Interviewer: The target is a beta-xylosidase C-terminal concanavalin A-like domain-containing protein from Streptomyces himalayensis: MARRVTAARCSFEATMEYRPRTYQHLAGITAYYNTRNWYYLYVTADDHGQAVLRAASCDQGVLSVDEAGQEPLGAITRLRLGLDIDGADLRFRYDLGRGWRPFGPPLDATVLSDEHAEHIEDGRIRSLGFTGAFVGQWAWDLTGGSHHADFDEAKYHTLP

The starting design is a 64-residue minibinder: QSVEITIRKQRLIAFRISMAIIFPPGFDEDGNVIWKKLDDGRSVLTDIFGNEHIYEADEFEVKQ

Computed backbone of the complex, before any changes:
């Protein structure tokens, strides 16, 4: 069985400057297929207003947020975020100024595959898929404001 | 053949639910990234969907 997301190895990384004020401010990087199938590594503020790094996923519409694995950022407002896709493995990483570290366990890149993301129920297509996953930047402001995140040195690297 | 694309100086402004997806580059039949440098120094990258993205001289770099 051939998987489109595994046709090549690739990575995406970026430096982000971001100052969340509440849990309703989120910004980071994503590997994204459609609204029901994605991975997200992001910075937000916890219930005490402190910046934290978290990962979330959506697998055929089932959302998961791993707060137990979050990394407190203290006063850090500028960090590097990265992801690597190699076959069926997707791995997040981050760098707070002392070198890259993995964030969380290896993730299932096939969540972003056409075969998986184009789930069909009762003989009808419930979501549209694309050939290959997309990577990019994703920011939310659920307060009604227009909070921003700044990215620099966004690098896409593909390998055969 | 490996490809590295660097994009610099990006600001994402989120209003409610906003997403900026960076689409992978388009490739020609020889496997080269579809891009060109304009006479004024700007770069134009064509993505996998055929859409063109224009970057200032210090905002874009491709290594192939």
């Amino acid at each position: 069985m051939a998987r489109r997301v595994t046709a090549a190895r690739c990575s995406f990384e970026a430096t982000m400057e971001y100052r969340p004020r509440t849990y309703q401010h989120l910004a980071g990087i994503t590997a994204y297929y459609n609204t029901r199938n994605w991975y997200y590594l992001y910075v937000t503020a916890d219930d005490h207003g402190q910046a934290v790094l978290r990962a979330a996923s959506c697998d055929q519409g089932v959302l998961s947020v791993d707060e137990a694995g979050q990394e407190p950022l203290g006063a850090i407002t500028r960090l590097r975020l990265g992801l690597d896709i190699d076959g069926a493995d997707l791995r997040f990483r981050y760098d707070l100024g002392r070198g890259w570290r993995p964030f969380g366990p290896p993730l299932d890149a096939t969540v972003l595959s056409d075969e998986h993301a184009e789930h069909i129920e009762d003989g009808r297509i419930r979501s549209l898929g694309f050939t290959g996953a997309f990577v990019g930047q994703w920011a939310w402001d659920l307060t009604g404001g227009s909070h921003h995140a700044d990215f620099d040195e966004a690098k896409y690297h593909t390998l055969p | 053949q490996s490809v590295e694309i660097t994009i610099r100086k990006q600001r994402l402004i989120a209003f409610r639910i906003s997403m900026a997806i960076i689409f992978p580059p388009g490739f020609d039949e020889d496997g080269n990234v579809i891009w060109k440098k304009l006479d004024d120094g700007r770069s134009v990258l064509t993505d996998i969907f055929g859409n063109e993205h224009i970057y200032e001289a210090d905002e874009f770099e491709v290594k192939q």

Where do they meet?

Designer: Binder strands pair with target strands around Val135 to Asp141 and His148 to Thr158. All structures and outcomes here, whether gains, losses or ties, are computed rather than measured. Each round is compared with the reference, the best design so far. Replaced residues are the binder's, and their partners the target's.

Interviewer: Round one is Gln10Ile + Ala14Met + Pro24Tyr. Gln10 hydrogen-bonds to Gln137 and Phe151, Ala14 nestles against Ala139, Trp140 and Asp141, and Pro24 meets Phe134.

Designer: The variant is predicted to bind more weakly, with no reliable placement. Methionine may crowd alanine's niche.

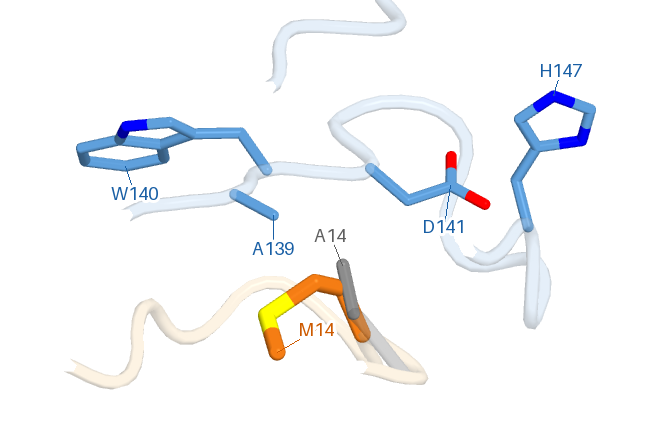
Ala14Met near target Ala139, Trp140 and Asp141, with the old side chain gray, the new orange and target residues blue. Here and below, any dashes link polar atoms that lie close in one sampled model; only those that persist from model to model count as bonds in the text.

Interviewer: What about Ala14His + Ile21Lys? Ala14 also bonds to His147 through the backbone, and Ile21 rests on Phe134.

Designer: Predicted binding is worse, and the pose uncertain. Bulk at 14 or charge beside an aromatic ring could be responsible.

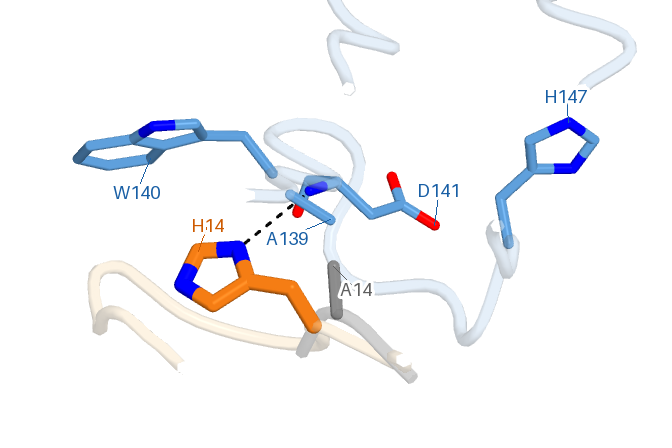
Ala14His beside target Ala139, Trp140, Asp141 and His147.

Interviewer: Next, Ile5Arg + Ile13His + Ile22Val. Ile5 pairs with Tyr156, Ile13 touches Ser146, and Ile22 contacts Phe12, Val135 and Tyr156.

Designer: This is predicted to bind far more weakly. No dependable pose emerges, though reduced hydrophobic packing is a plausible cause.

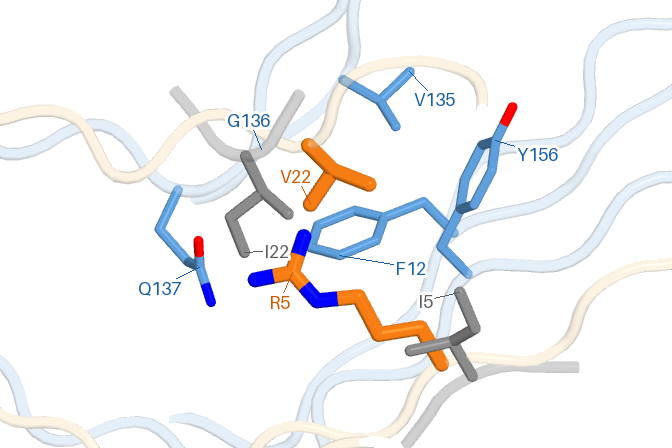
Ile22Val and Ile5Arg with target Phe12, Val135 and Tyr156.

Interviewer: And Ile7Val + Arg11Phe + Arg16Lys? Ile7 and Arg16 make backbone bonds to Ala154 and Asp141. Arg11 hydrogen-bonds to His148 and forms a salt bridge with Asp150.

Designer: Far worse binding is predicted, without a settled pose. Phenylalanine cannot supply that salt bridge, which may matter.

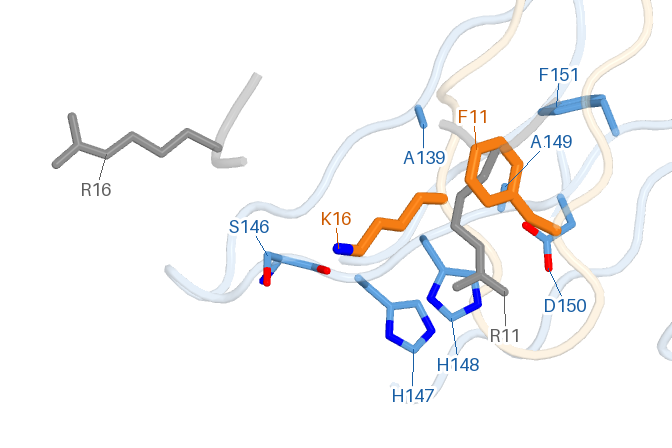
Arg11Phe and Arg16Lys overlaid on the reference pose, with target His148 and Asp150.

Interviewer: Ile7Met + Arg11Leu revisits the partners of Ala154 and Asp150.

Designer: It is predicted to bind much more weakly, and its position is unclear. Losing arginine's charge is again a suspect, but position 7 changes both times too.

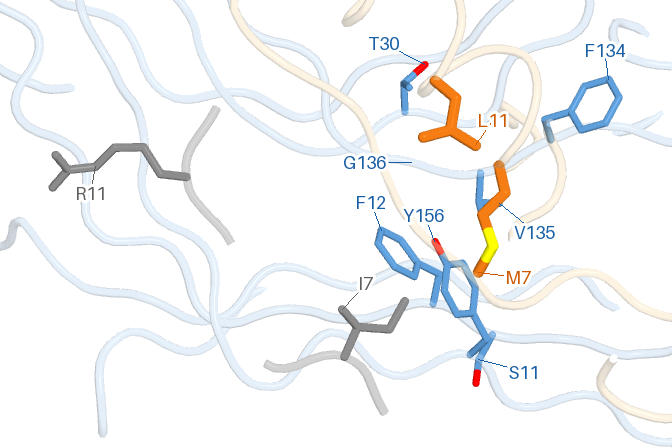
Arg11Leu and Ile7Met overlaid on the reference pose, with target Phe12, Phe134 and Tyr156.

Interviewer: Then Glu4Arg + Leu12Lys + Ile13Asn? Glu4 lies against His157, Leu12 against Gln137, Ala139 and Phe151, and Ile13 against Ser146.

Designer: The prediction is far weaker binding, with no trustworthy arrangement. Lysine would put a charge in leucine's largely nonpolar seat, probably at a cost.

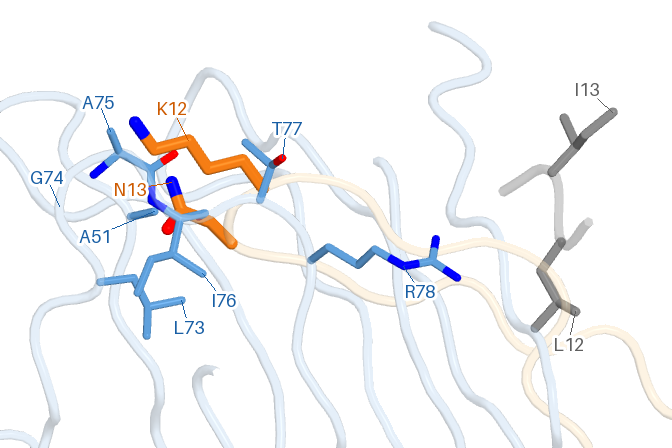
Leu12Lys and Ile13Asn overlaid on the reference pose, with target Leu73, Ile76 and Arg78.

Interviewer: Gln10Tyr + Ala14Leu alters the residues by Gln137 and Trp140.

Designer: That pair is predicted to bind worse and cannot be placed reliably. Both side chains grow, so crowding is possible.

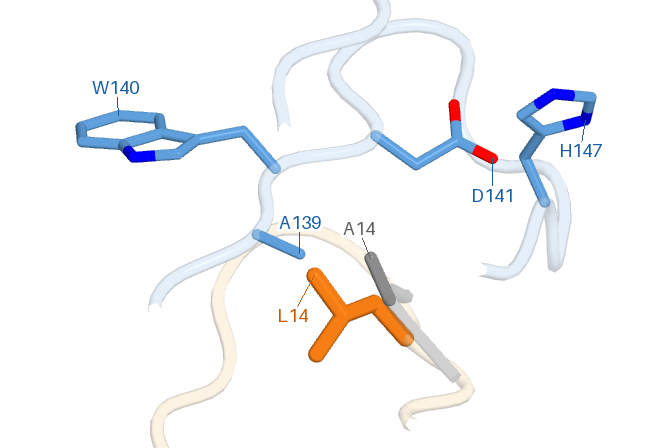
Ala14Leu beside target Ala139, Trp140, Asp141 and His147.

Interviewer: How about Thr6Asp + Phe15Ile + Ile22Thr? Thr6 touches Glu153 and hydrogen-bonds to Lys155, Phe15 grazes Asp141, and Ile22 leans on Phe12 and Tyr156.

Designer: Binding is expected to be much weaker, and the pose is unresolved. Aspartate might repel Glu153, while threonine offers the rings less nonpolar surface.

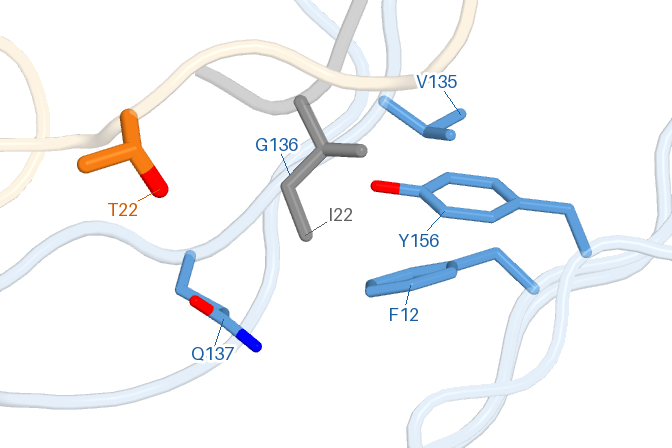
Ile22Thr overlaid on the reference pose, with target Phe12, Val135 and Tyr156.

Interviewer: Now Met19Trp + Phe23Leu + Ile48Leu. Met19 lies on Tyr32 and Trp138, Phe23 on Phe134, and Ile48 has no lasting partner.

Designer: It is predicted to bind about as well, so the reference stays. Trp19 and Leu23 keep the same partners, and Leu48 has none. These spots seem to accept other hydrophobic shapes.

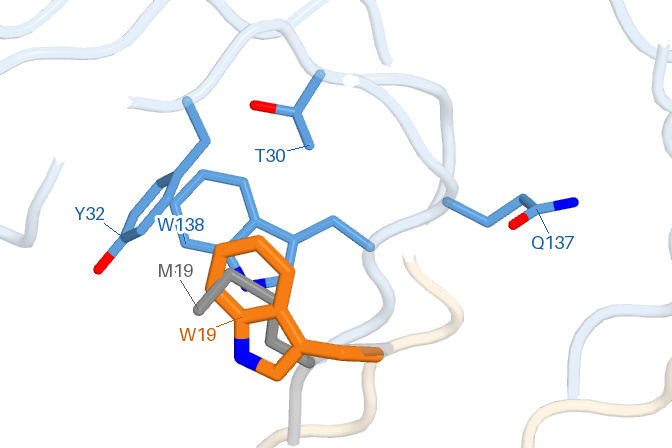
Met19Trp beside target Tyr32 and Trp138.

Interviewer: What of Gln1Met + Ile5Leu + Arg8Glu? Gln1 brushes Thr158, Ile5 pairs with Tyr156, and Arg8 forms a salt bridge with Glu153, though close to Lys155.

Designer: They are predicted to bind far worse, with no convincing pose. Reversing the charge facing Glu153 could turn attraction into repulsion.

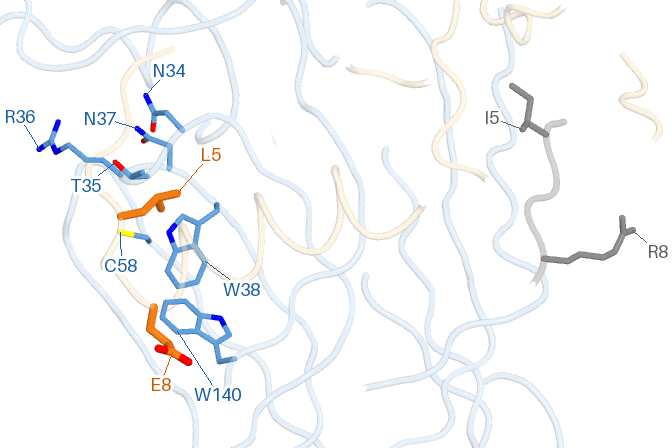
Ile5Leu and Arg8Glu overlaid on the reference pose, with target Arg36, Trp38 and Trp140.

Interviewer: And Arg8Leu + Lys9Phe + Phe49Ile? Arg8 pairs with Glu153, Lys9's backbone bonds to Asp152, and Phe49 meets Phe134.

Designer: Much weaker binding is predicted, and the placement is doubtful. Removing positive charges beside acidic target residues may explain it.

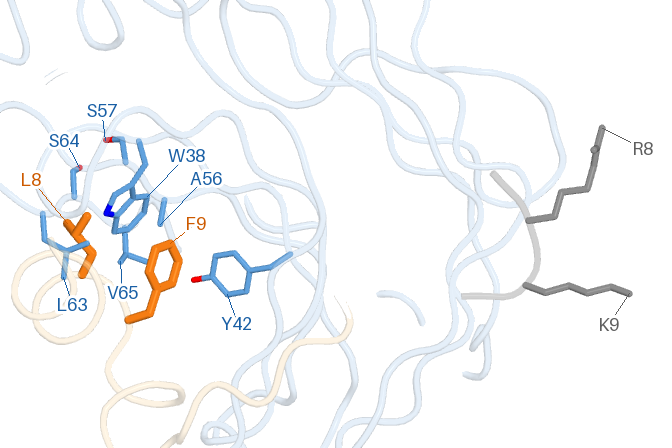
Arg8Leu and Lys9Phe overlaid on the reference pose, with target Trp38, Tyr42 and Leu63.

Interviewer: Take Val3Thr + Gly26Asp. Val3 pairs backbones with Thr158, and Gly26 makes no consistent contact.

Designer: This is predicted to bind far more tightly and becomes the reference. Thr3 keeps the pairing and adds a backbone hydrogen bond to Thr158, while Asp26 stays clear of the target. Binder Phe23 takes over Ile22's packing on target Phe12 and its backbone bond to Val135, and binder Gln10 releases Gln137. The strand may sit better this way, but neither replacement can be credited alone.

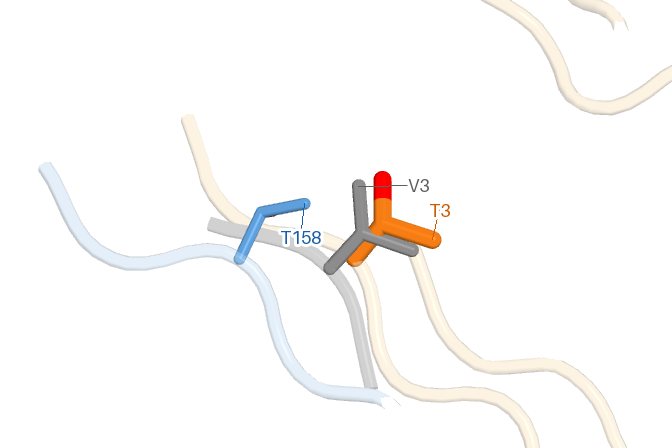
Val3Thr beside target Thr158.

Interviewer: From there, Ile17Gln + Ser18Gly + Phe49Gln? Ile17 rests on Trp138 and Trp140, Ser18 pairs with Ala139, and Phe49 touches Phe134.

Designer: The design is predicted to bind better, and all three carry forward into the reference. Gln17 hydrogen-bonds to Trp138 while still lying on Trp140. Gly18 and Gln49 keep their predecessors' contacts, and binder Asp47 and Ile48 now reach Phe134. Either the new bond or the added packing could help.

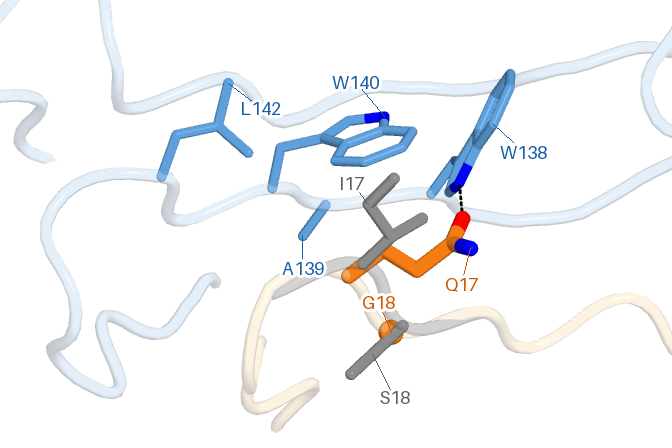
Ile17Gln and Ser18Gly with target Trp138, Ala139 and Trp140.

Interviewer: Next is Leu12Phe + Pro25Gly. Leu12 now contacts Gln137, Trp138, Ala139 and Phe151, and Pro25 sits on Tyr156.

Designer: Predicted binding is far weaker. The new phenylalanine loses Trp138 and Ala139, and Gly25 leaves Tyr156. Binder Gln10 gains contacts with Gln137 and Phe151, but Gln17 loses both tryptophans and Lys9 its bond to Phe151. The ring may fit poorly, or glycine may loosen the loop.

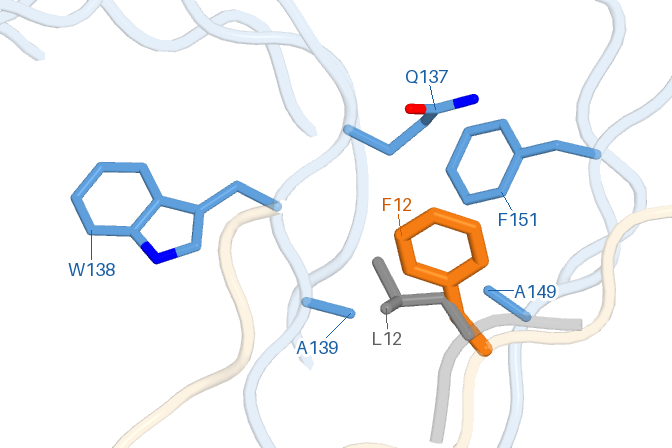
Leu12Phe among target Gln137, Trp138, Ala139 and Phe151.

Interviewer: What about Glu4Ser + Arg11Ala + Gln17Asp? Glu4 now only skims Lys155 to His157, Arg11 holds His148 and Asp150, and Gln17 meets Trp138 and Trp140.

Designer: This is predicted to bind much worse, with no credible pose. Every variant lacking Arg11 fares badly, which suggests its salt bridge matters, although it never changes alone.

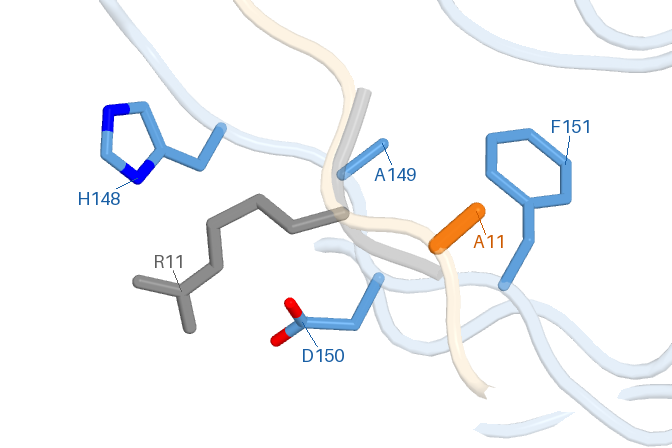
Arg11Ala beside target His148 and Asp150.

Interviewer: And Ala14Asp + Arg16Asp + Ile22Tyr? Ala14 sits in its niche, Arg16 bonds to Asp141's backbone, and Ile22 now just brushes Phe134 and Val135.

Designer: It is predicted to bind more weakly. Asp14 bonds to Asp141's backbone but loses Ala139 and His147. Asp16 disengages, Tyr22 only grazes Val135, and binder Gln17 loses its bond to Trp138. Extra negative charge near Asp141 is probably unwelcome.

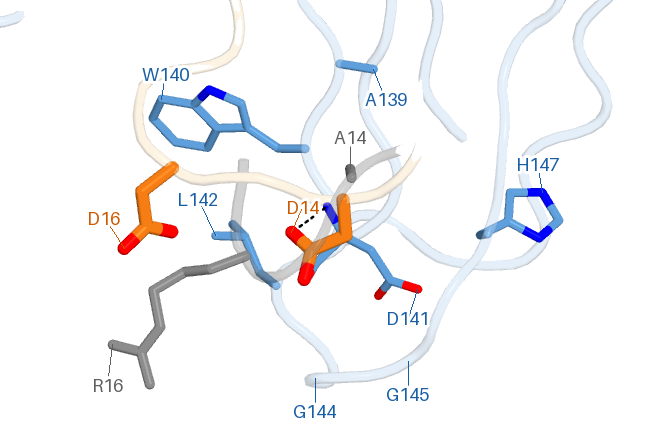
Ala14Asp and Arg16Asp near target Trp140, Asp141 and His147.

Interviewer: Which design comes out best?

Designer: The one carrying Val3Thr + Ile17Gln + Ser18Gly + Gly26Asp + Phe49Gln, predicted to bind far more tightly than the start: QSTEITIRKQRLIAFRQGMAIIFPPDFDEDGNVIWKKLDDGRSVLTDIQGNEHIYEADEFEVKQ

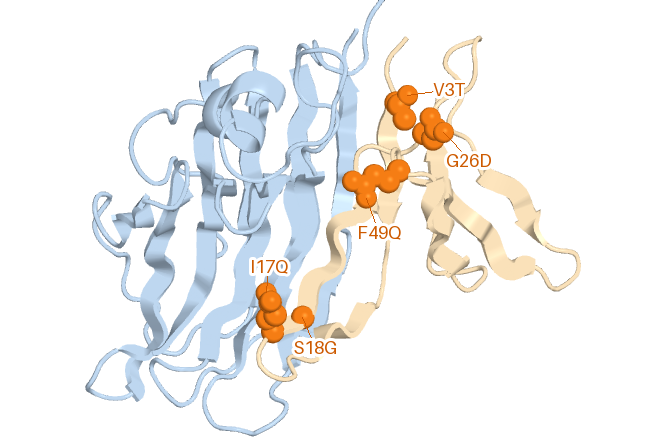
The final complex, target pale blue and binder pale orange, with changed side chains as orange spheres.

Interviewer: What does this target want from a binder?

Designer: The predictions favor backbone pairing along both target stretches, supported by well-matched side chains. On the binder, that means arginines at 8 and 11 for Glu153 and Asp150, leucine at 12 against Phe151, and a small residue at 14. Hydrophobic residues at 19, 21 and 23 and prolines at 24 and 25 cover the target's aromatic rings. Thr3 and Gln17 offer hydrogen bonds to Thr158 and Trp138.

The predictions disfavor losing those arginines, putting charge or a ring at 12, enlarging 14, and adding acids near Asp141 or Glu153. Since replacements always come in groups, each single-position preference remains an inference.